Biochemist: The target is the iron-sulfur cluster assembly protein CyaY from Paraferrimonas: MTDSEFHQVADDFMNRVEHAIDSNELDIDVDRSGNVMTLEFDDGGQLVLNKQEPLHELWLASKLGASHYQYRGDNKDWFDERNQITLDVVLIDMVDKLSGEALDLS

The starting nanobody is: QVKLEESGGGLVQAGGSLRLSCAASGRTFDILEMGWFRQTPGKERELVAAIQWNDGSTHYADSVKGRFTISRDNAKSTVYLQMNSLKPEDTAVYYCAALLWPKPGSYWGPGTQVTVSS

Predicted complex (target, then binder):
Amino acid sequence: MTDSEFHQVADDFMNRVEHAIDSNELDIDVDRSGNVMTLEFDDGGQLVLNKQEPLHELWLASKLGASHYQYRGDNKDWFDERNQITLDVVLIDMVDKLSGEALDLS
Amino acid sequence: QVKLEESGGGLVQAGGSLRLSCAASGRTFDILEMGWFRQTPGKERELVAAIQWNDGSTHYADSVKGRFTISRDNAKSTVYLQMNSLKPEDTAVYYCAALLWPKPGSYWGPGTQVTVSS
Repeated sequence: MTDSEFHQVADDFMNRVEHAIDSNELDIDVDRSGNVMTLEFDDGGQLVLNKQEPLHELWLASKLGASHYQYRGDNKDWFDERNQITLDVVLIDMVDKLSGEALDLS
Repeated sequence: QVKLEESGGGLVQAGGSLRLSCAASGRTFDILEMGWFRQTPGKERELVAAIQWNDGSTHYADSVKGRFTISRDNAKSTVYLQMNSLKPEDTAVYYCAALLWPKPGSYWGPGTQVTVSS
């Protein structure tokens, strides 16, 4: 995977998340700056998605820690090898827990 | 800003041990996670081990589980990688990295060479 390909698939994912929040009018403030996307919830909770170009990974961070996701071209998804789970599933779960909102990434 | 400096690399025989250190300086109180990564020429850089700064929980690549141990010294803002039972395939440049919170940016050290001879 080239750096250009990485940025394309990473930006596509971030665009999907932002679009899902906007189109469903979820009560989540979205900020994007460079390689970083921040989701801020009503109670002040935050999720941060960060592009890691040297690794071609996305890193999801919260005050509790970070998890790392590699792109799988065949699945067209972002996968956490440590926890054997996709970024979609983790984001949907965390948005539900932090806000009670249903994030639809389909 | 955070500056990272690795040390402890070198030449070692297979079965031997090395201990890498990575000292962080600058705005180190914002560190969320630090880790060790390695790279051989022509390959993508890969995770070796990481440690979460808040609770000390660790994660290892399968290839190094049971042989390598990551640890930290919060007072010195330093992370360590104890490498035991070294194999020739562990030969690489080892890089230290830090992820900061809540304003994330990745910071990388210049790398240290580890060479394991058979």

Structural biologist: Every structure and outcome here is computed, so the verdicts reflect predicted interfaces rather than measured affinities.

Biochemist: What happens with Leu32Thr, Gln52Tyr and Asn54Trp in the binder?

Structural biologist: Leu32 in CDR1 rests against target Gly65, while CDR2 residues Gln52 and Asn54 hydrogen-bond to the target backbone at Ala66 and Leu64, respectively. Predicted binding is reduced, so the starting design remains the current lead. The variant cannot be placed reliably on the target. Bulky rings may fit poorly where amides meet the backbone, but no single replacement can be blamed.

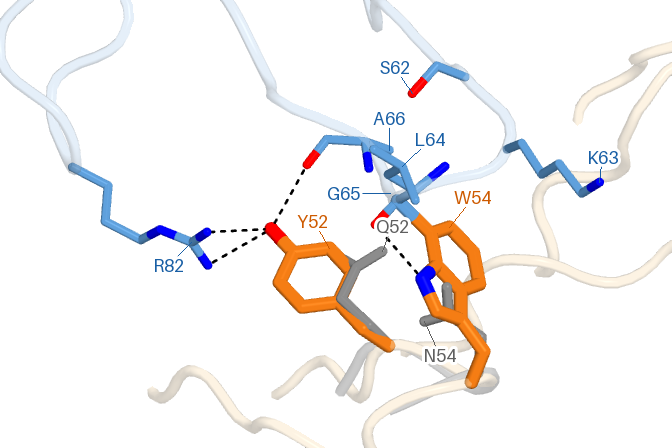
Binder Gln52Tyr and Asn54Trp near target Leu64 and Ala66, with old side chains gray, new ones orange and target residues blue. Only one of the repeated predictions is pictured each time, with dashes for its possible hydrogen bonds; some don't hold up in repeat predictions, and the text doesn't count them.

Biochemist: And Ser106Ala, in CDR3?

Structural biologist: Ser106 hydrogen-bonds to target Gln52. The modelled interface improves, and this becomes the current lead. Ala106 lies against target Trp59 and binder Leu99 reaches target Ala66, though binder Gln52 loses its backbone bond and binder Trp108 leaves target Pro54. A methyl group probably suits the neighboring indole ring better than a hydroxyl does.

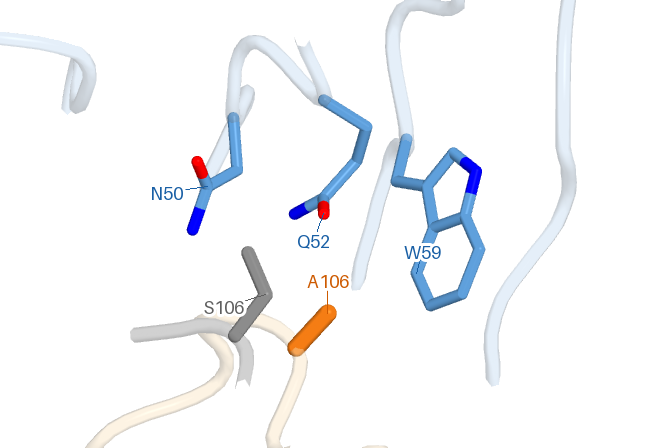
Binder Ser106Ala beside target Asn50, Gln52 and Trp59.

Biochemist: What about Leu99Ile, Leu100Val and Lys103Phe in the same loop?

Structural biologist: Leu99 touches target Trp59 and Ala66, whereas Leu100 and Lys103 have no lasting contact. The variant is superior by the score, and all three replacements carry forward. Ile99 keeps the same partners, Val100 and Phe103 remain unengaged, and binder Arg45 loses its packing with target Leu55. The contacts do not explain the gain, though beta-branched side chains might steady the loop.

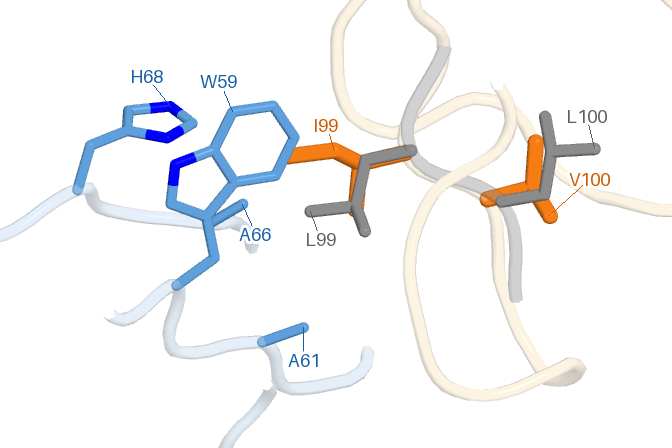
Binder Leu99Ile and Leu100Val with target Trp59 and Ala66.

Biochemist: How do Ala50Thr in CDR2 and Pro104Lys in CDR3 fare?

Structural biologist: Ala50 only grazes target Arg82, and Pro104 sits against target Val48. The pair is predicted to be beneficial and joins the current lead. Thr50 hydrogen-bonds to target Arg82, while Lys104 just brushes target Val36. Binder Phe103 now meets target Val48 and Asn50, and binder Arg45 regains target Leu55. A hydroxyl accepting a bond from arginine plausibly helps, although its effect is not isolated.

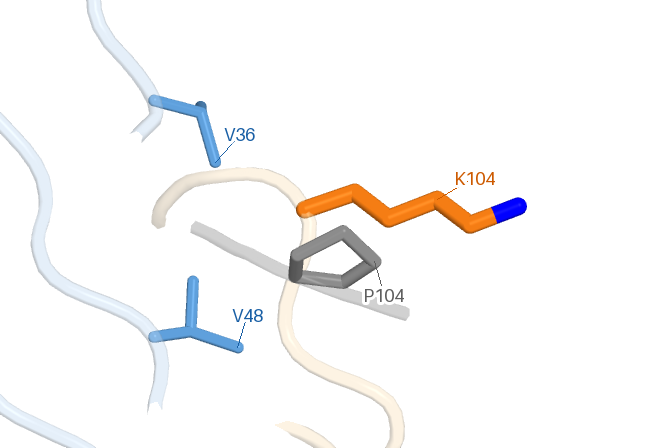
Binder Pro104Lys near target Val36 and Val48.

Biochemist: Suppose the binder takes Phe103Arg and Ala106Ser.

Structural biologist: Phe103 covers target Val48, Asn50 and Ala61, and Ala106 adjoins target Trp59. The modelled interface deteriorates, so neither is kept. Arg103 finds no stable partner. Ser106 still touches target Trp59 and recovers its bond to target Gln52, and binder Leu32 reaches target Ala66. Lost nonpolar packing may contribute, and the earlier comparison at binder position 106 suggests that serine is a liability despite its hydrogen bond.

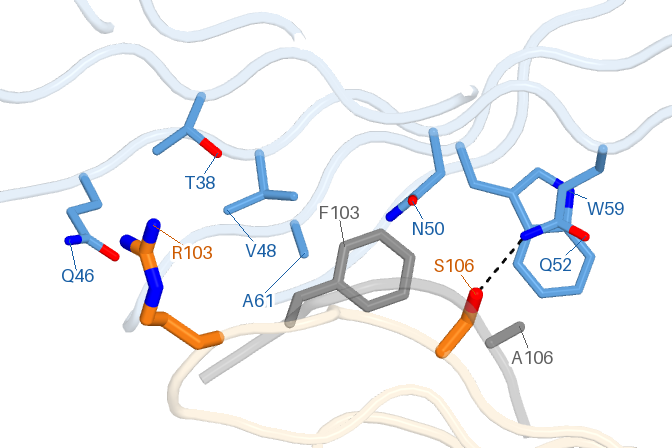
Binder Phe103Arg and Ala106Ser with target Val48, Gln52 and Trp59.

Biochemist: What comes of Trp101Ile with Lys104Pro?

Structural biologist: In CDR3, Trp101 spreads across target Gln46, Val48, Ala61, Ser62 and Lys63, while Lys104 skims target Val36. This variant is expected to be a stronger binder and becomes the current lead. Ile101 retains only target Ser62 and Lys63, the restored Pro104 has no regular partner, and binder Phe103 loses its packing. However, binder Leu32 gains target Ala66, and binder Ala97 gains target Trp59. Perhaps a smaller side chain and a stiffer loop let the binder settle closer around that tryptophan.

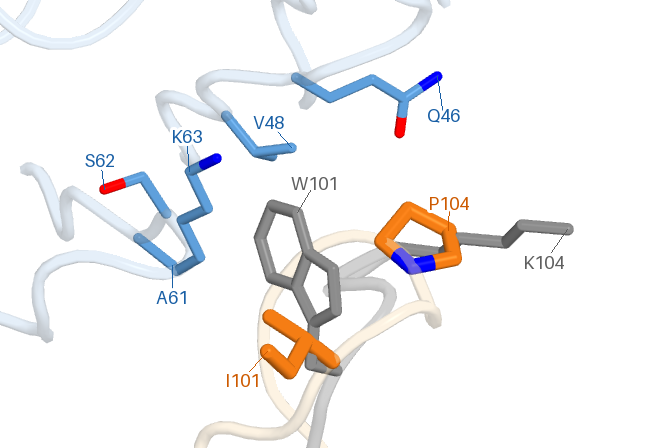
Binder Trp101Ile and Lys104Pro with target Val48, Ser62 and Lys63.

Biochemist: And Ile99Met together with Ile101Thr?

Structural biologist: Binder Ile99 contacts target Trp59 and Ala66, and binder Ile101 contacts target Ser62 and Lys63. The result is inferior by the score, so both isoleucines stay. Met99 adds target Ala61, but Thr101 makes no persistent contact, and binder Glu33 replaces Leu32 against target Ala66. Threonine may be too short and polar for its patch, though methionine's flexibility could also be costly.

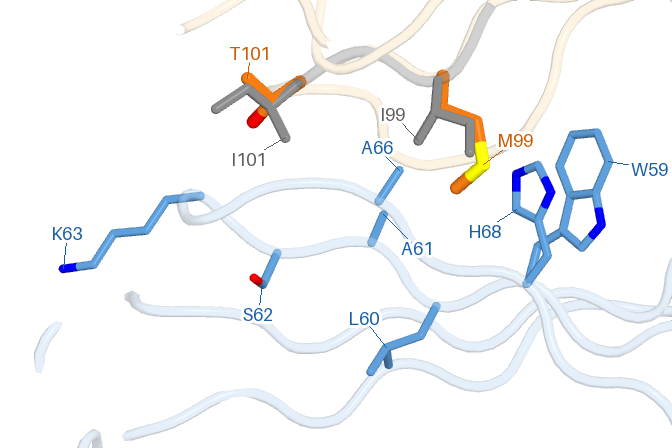
Binder Ile99Met and Ile101Thr near target Trp59, Ala61, Ser62 and Lys63.

Biochemist: What do Thr50Leu and Ala106Gly do?

Structural biologist: Binder Thr50 bonds to target Arg82, and binder Ala106 leans on target Trp59. Predicted binding is greatly reduced, and the current lead stands. Leu50 only grazes target His68 and Arg82, while Gly106 scarcely reaches target Asn50, Gln52 and Trp59. Leucine has no hydroxyl for bonding and glycine no methyl for packing, so either loss could matter.

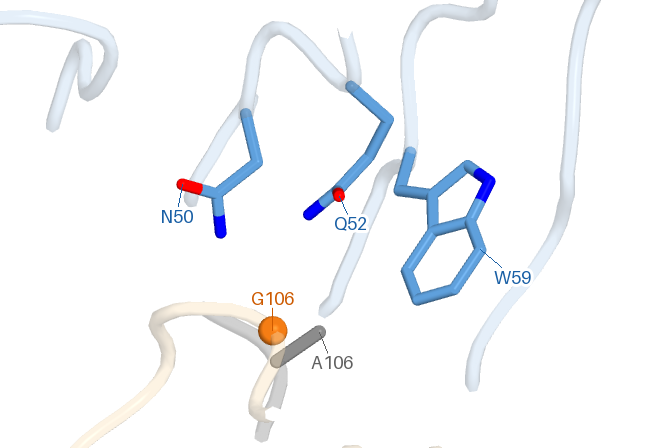
Binder Ala106Gly beside target Asn50, Gln52 and Trp59.

Biochemist: How about Ile99Phe and Ile101Trp?

Structural biologist: These binder isoleucines lie against target Trp59 and Ala66, and target Ser62 and Lys63, respectively. The modelled interface deteriorates sharply, and the pair is dropped. Phe99 adds target Ala61 and Trp101 recovers its broad footprint, but binder Ala97 and Trp108 both lose target Trp59. The large rings may prop their neighbors away from it.

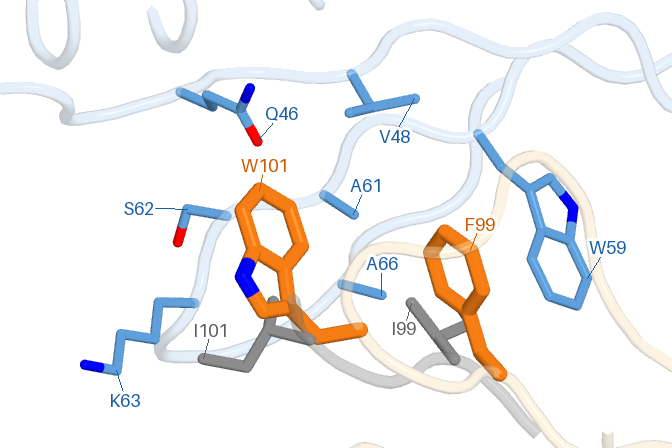
Binder Ile99Phe and Ile101Trp with target Val48, Trp59, Ala61 and Lys63.

Biochemist: What does Ile99Phe do alone?

Structural biologist: Binder Ile99 again starts against target Trp59 and Ala66. The replacement is predicted to be strongly deleterious and is not retained. Phe99 keeps those partners and adds target Leu60 and Ala61, and binder Gln52 and Asn54 regain their bonds to the target backbone. Yet binder Ala97 leaves target Trp59, binder Leu32 leaves target Ala66, and binder Arg45 loses a backbone-to-backbone bond with target Pro54. The ring seems to gain its own contacts at the expense of the overall fit.

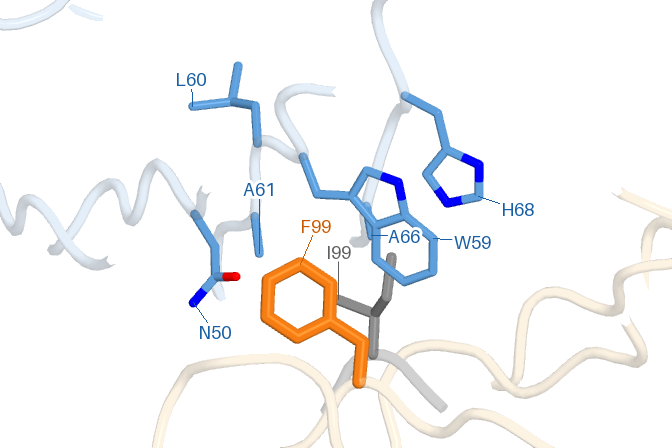
Binder Ile99Phe among target Trp59, Leu60, Ala61 and Ala66.

Biochemist: What follows from Ala97Leu, Ile99Leu and Ile101Ser?

Structural biologist: In CDR3, Ala97 touches target Trp59, Ile99 touches target Trp59 and Ala66, and Ile101 touches target Ser62 and Lys63. This is expected to be a much weaker binder, so the current lead holds. Leu97 still reaches target Trp59, but binder Leu99, Ala106 and Trp108 do not, and Ser101 has no consistent partner. Crowding around the indole is a possible cause, alongside the lost packing at position 101.

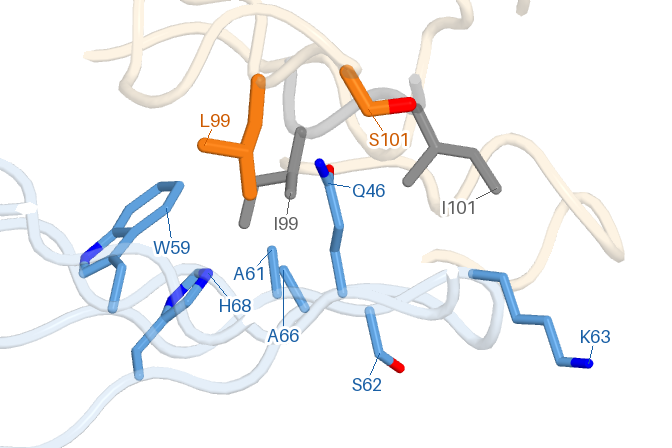
Binder Ile99Leu and Ile101Ser near target Trp59, Ser62, Lys63 and Ala66.

Biochemist: And Ala97Ile with Ile99Asp?

Structural biologist: Both original binder residues meet target Trp59, and Ile99 also meets target Ala66. The variant is far inferior by the score and is set aside. Ile97 touches target Leu55 and Trp59, Asp99 keeps only target Trp59, and binder Glu44 loses its hold on target His56. Burying a carboxylate on a nonpolar patch is probably costly, and extra bulk at position 97 may compound that.

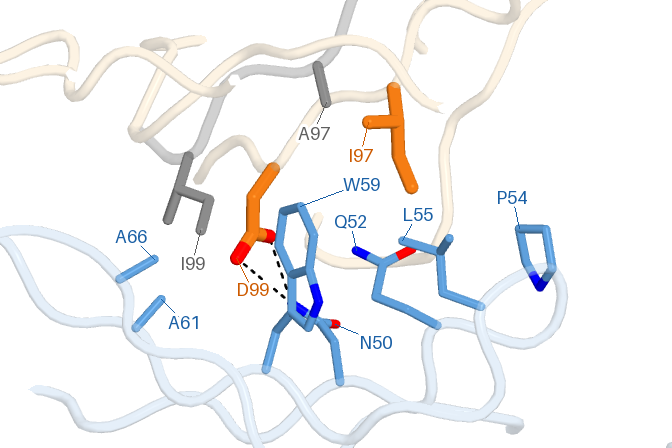
Binder Ala97Ile and Ile99Asp with target Leu55, Trp59 and Ala66.

Biochemist: Where do Ile99Asn, Ile101Phe and Gly105Ile take the binder?

Structural biologist: Ile99 rests on target Trp59 and Ala66, Ile101 on target Ser62 and Lys63, and Gly105 brushes target Val48 and Asn50. Predicted binding is markedly reduced, and none carries forward. Asn99 keeps the same partners, Phe101 adds target Ala61, and Ile105 makes only glancing contacts. Binder Ala97 and Trp108 lose target Trp59. A polar amide on the nonpolar patch, added bulk in the loop, or both could be responsible.

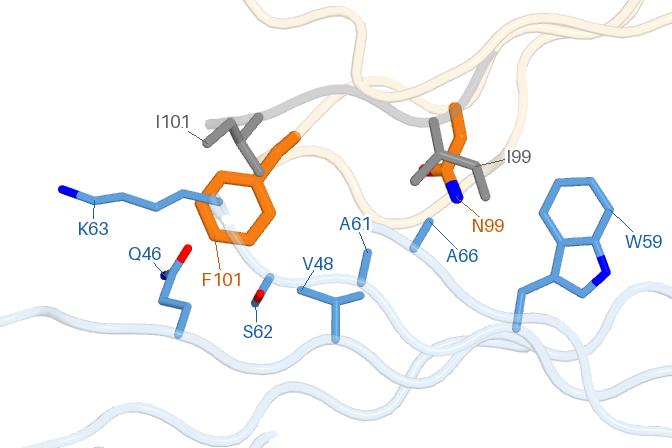
Binder Ile99Asn and Ile101Phe near target Trp59, Ala61, Lys63 and Ala66.

Biochemist: What about Leu32Val in CDR1?

Structural biologist: In the current lead, Leu32 nestles against target Ala61 and Ala66. The replacement is predicted to be roughly neutral, and leucine stays. Val32 touches target Gly65 instead, binder Glu33 reaches target Ala66, and binder Gln52 and Asn54 bond to the target backbone. Those gains may offset the shorter side chain's lost packing.

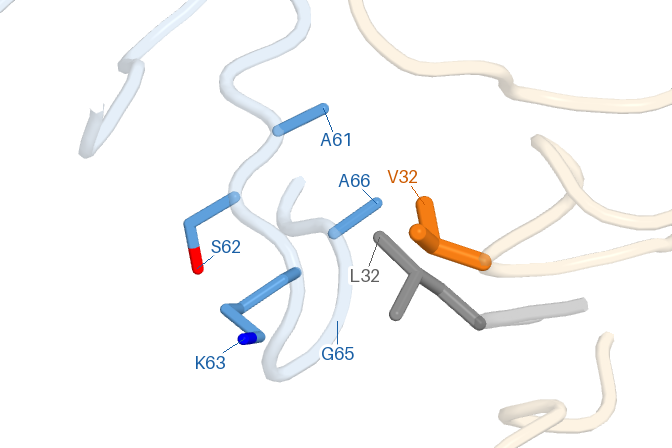
Binder Leu32Val beside target Ala61, Gly65 and Ala66.

Biochemist: And Leu32Trp?

Structural biologist: Binder Leu32 starts from the same contacts, target Ala61 and Ala66. The modelled interface deteriorates severely, so leucine is kept. Trp32 lies across target Ala61, Ser62 and Lys63, giving up Ala66. It may crowd the patch that binder Ile101 occupies, though the contacts alone do not account for so large a drop.

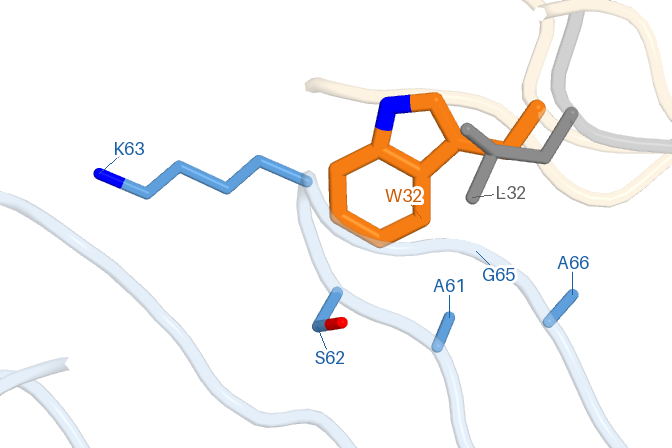
Binder Leu32Trp with target Ala61, Ser62, Lys63 and Ala66.

Biochemist: What happens with Ala97Leu and Ile99Leu when Ile101 is left alone?

Structural biologist: Binder Ala97 and Ile99 share target Trp59, with Ile99 also touching target Ala66. The pair is predicted to be highly deleterious and is not adopted. Both leucines contact target Trp59, but binder Ala106 loses it. Binder Leu99 and Leu32 miss target Ala66, and binder Glu33 loses its salt bridge to target Arg82. Since earlier leads accommodate Leu99, bulk at position 97 is a reasonable suspect, although no variant isolates it.

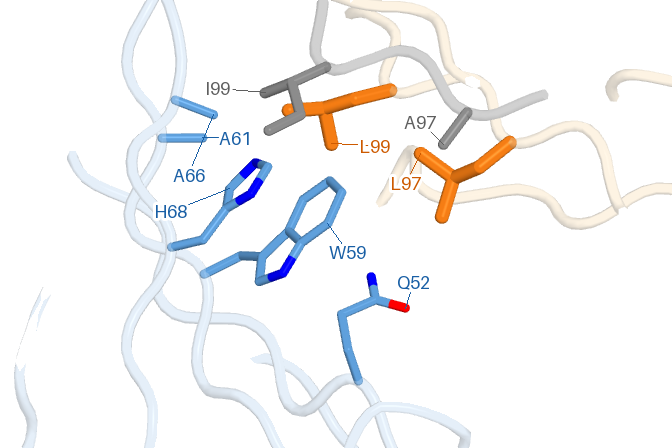
Binder Ala97Leu and Ile99Leu near target Trp59 and Ala66.

Biochemist: Which design is best overall?

Structural biologist: It is the current lead, far superior to the start by the score, with a confidently predicted interface. It carries Ala50Thr, Leu99Ile, Leu100Val, Trp101Ile, Lys103Phe and Ser106Ala: QVKLEESGGGLVQAGGSLRLSCAASGRTFDILEMGWFRQTPGKERELVATIQWNDGSTHYADSVKGRFTISRDNAKSTVYLQMNSLKPEDTAVYYCAAIVIPFPGAYWGPGTQVTVSS

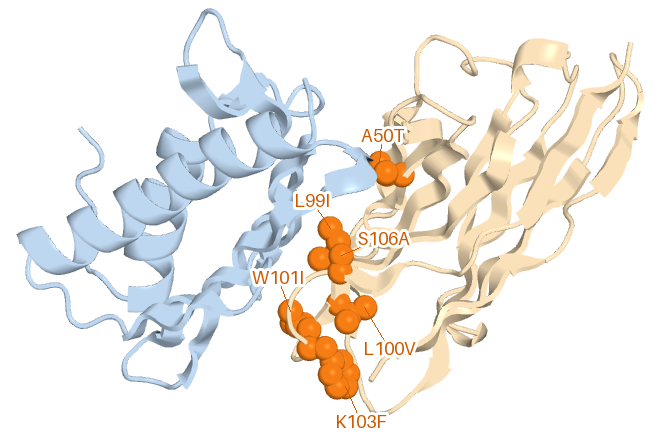
The whole final complex, with the target pale blue, the binder pale orange and side chains that differ from the start as orange spheres.

Biochemist: So what does this target want from a binder?

Structural biologist: The predictions favor compact nonpolar side chains around target Trp59: binder Ala97, Ile99 and Ala106, supported by framework Phe37 and Trp108, which also cover target Leu55. Medium aliphatic residues suit the adjoining surface, with binder Ile101 against target Ser62 and Lys63, and leucine or valine at binder position 32.

Polar contacts complete the modelled site. Target Arg82 takes a hydrogen bond from binder Thr50, a salt bridge from binder Glu33 and packing from binder His59. Binder Glu33, Glu44 and Trp108 hydrogen-bond to target His68, His56 and Gln52, respectively, and the backbone of binder Arg45 pairs with that of target Pro54.

The predictions most clearly disfavor phenylalanine at binder position 99 and tryptophan at 32. Combined replacements also argue against enlarging 97, making 99 or 101 polar, or pairing leucine at 50 with glycine at 106. Overall, they favor preserving the shared fit around target Trp59 over extending any one side chain's reach.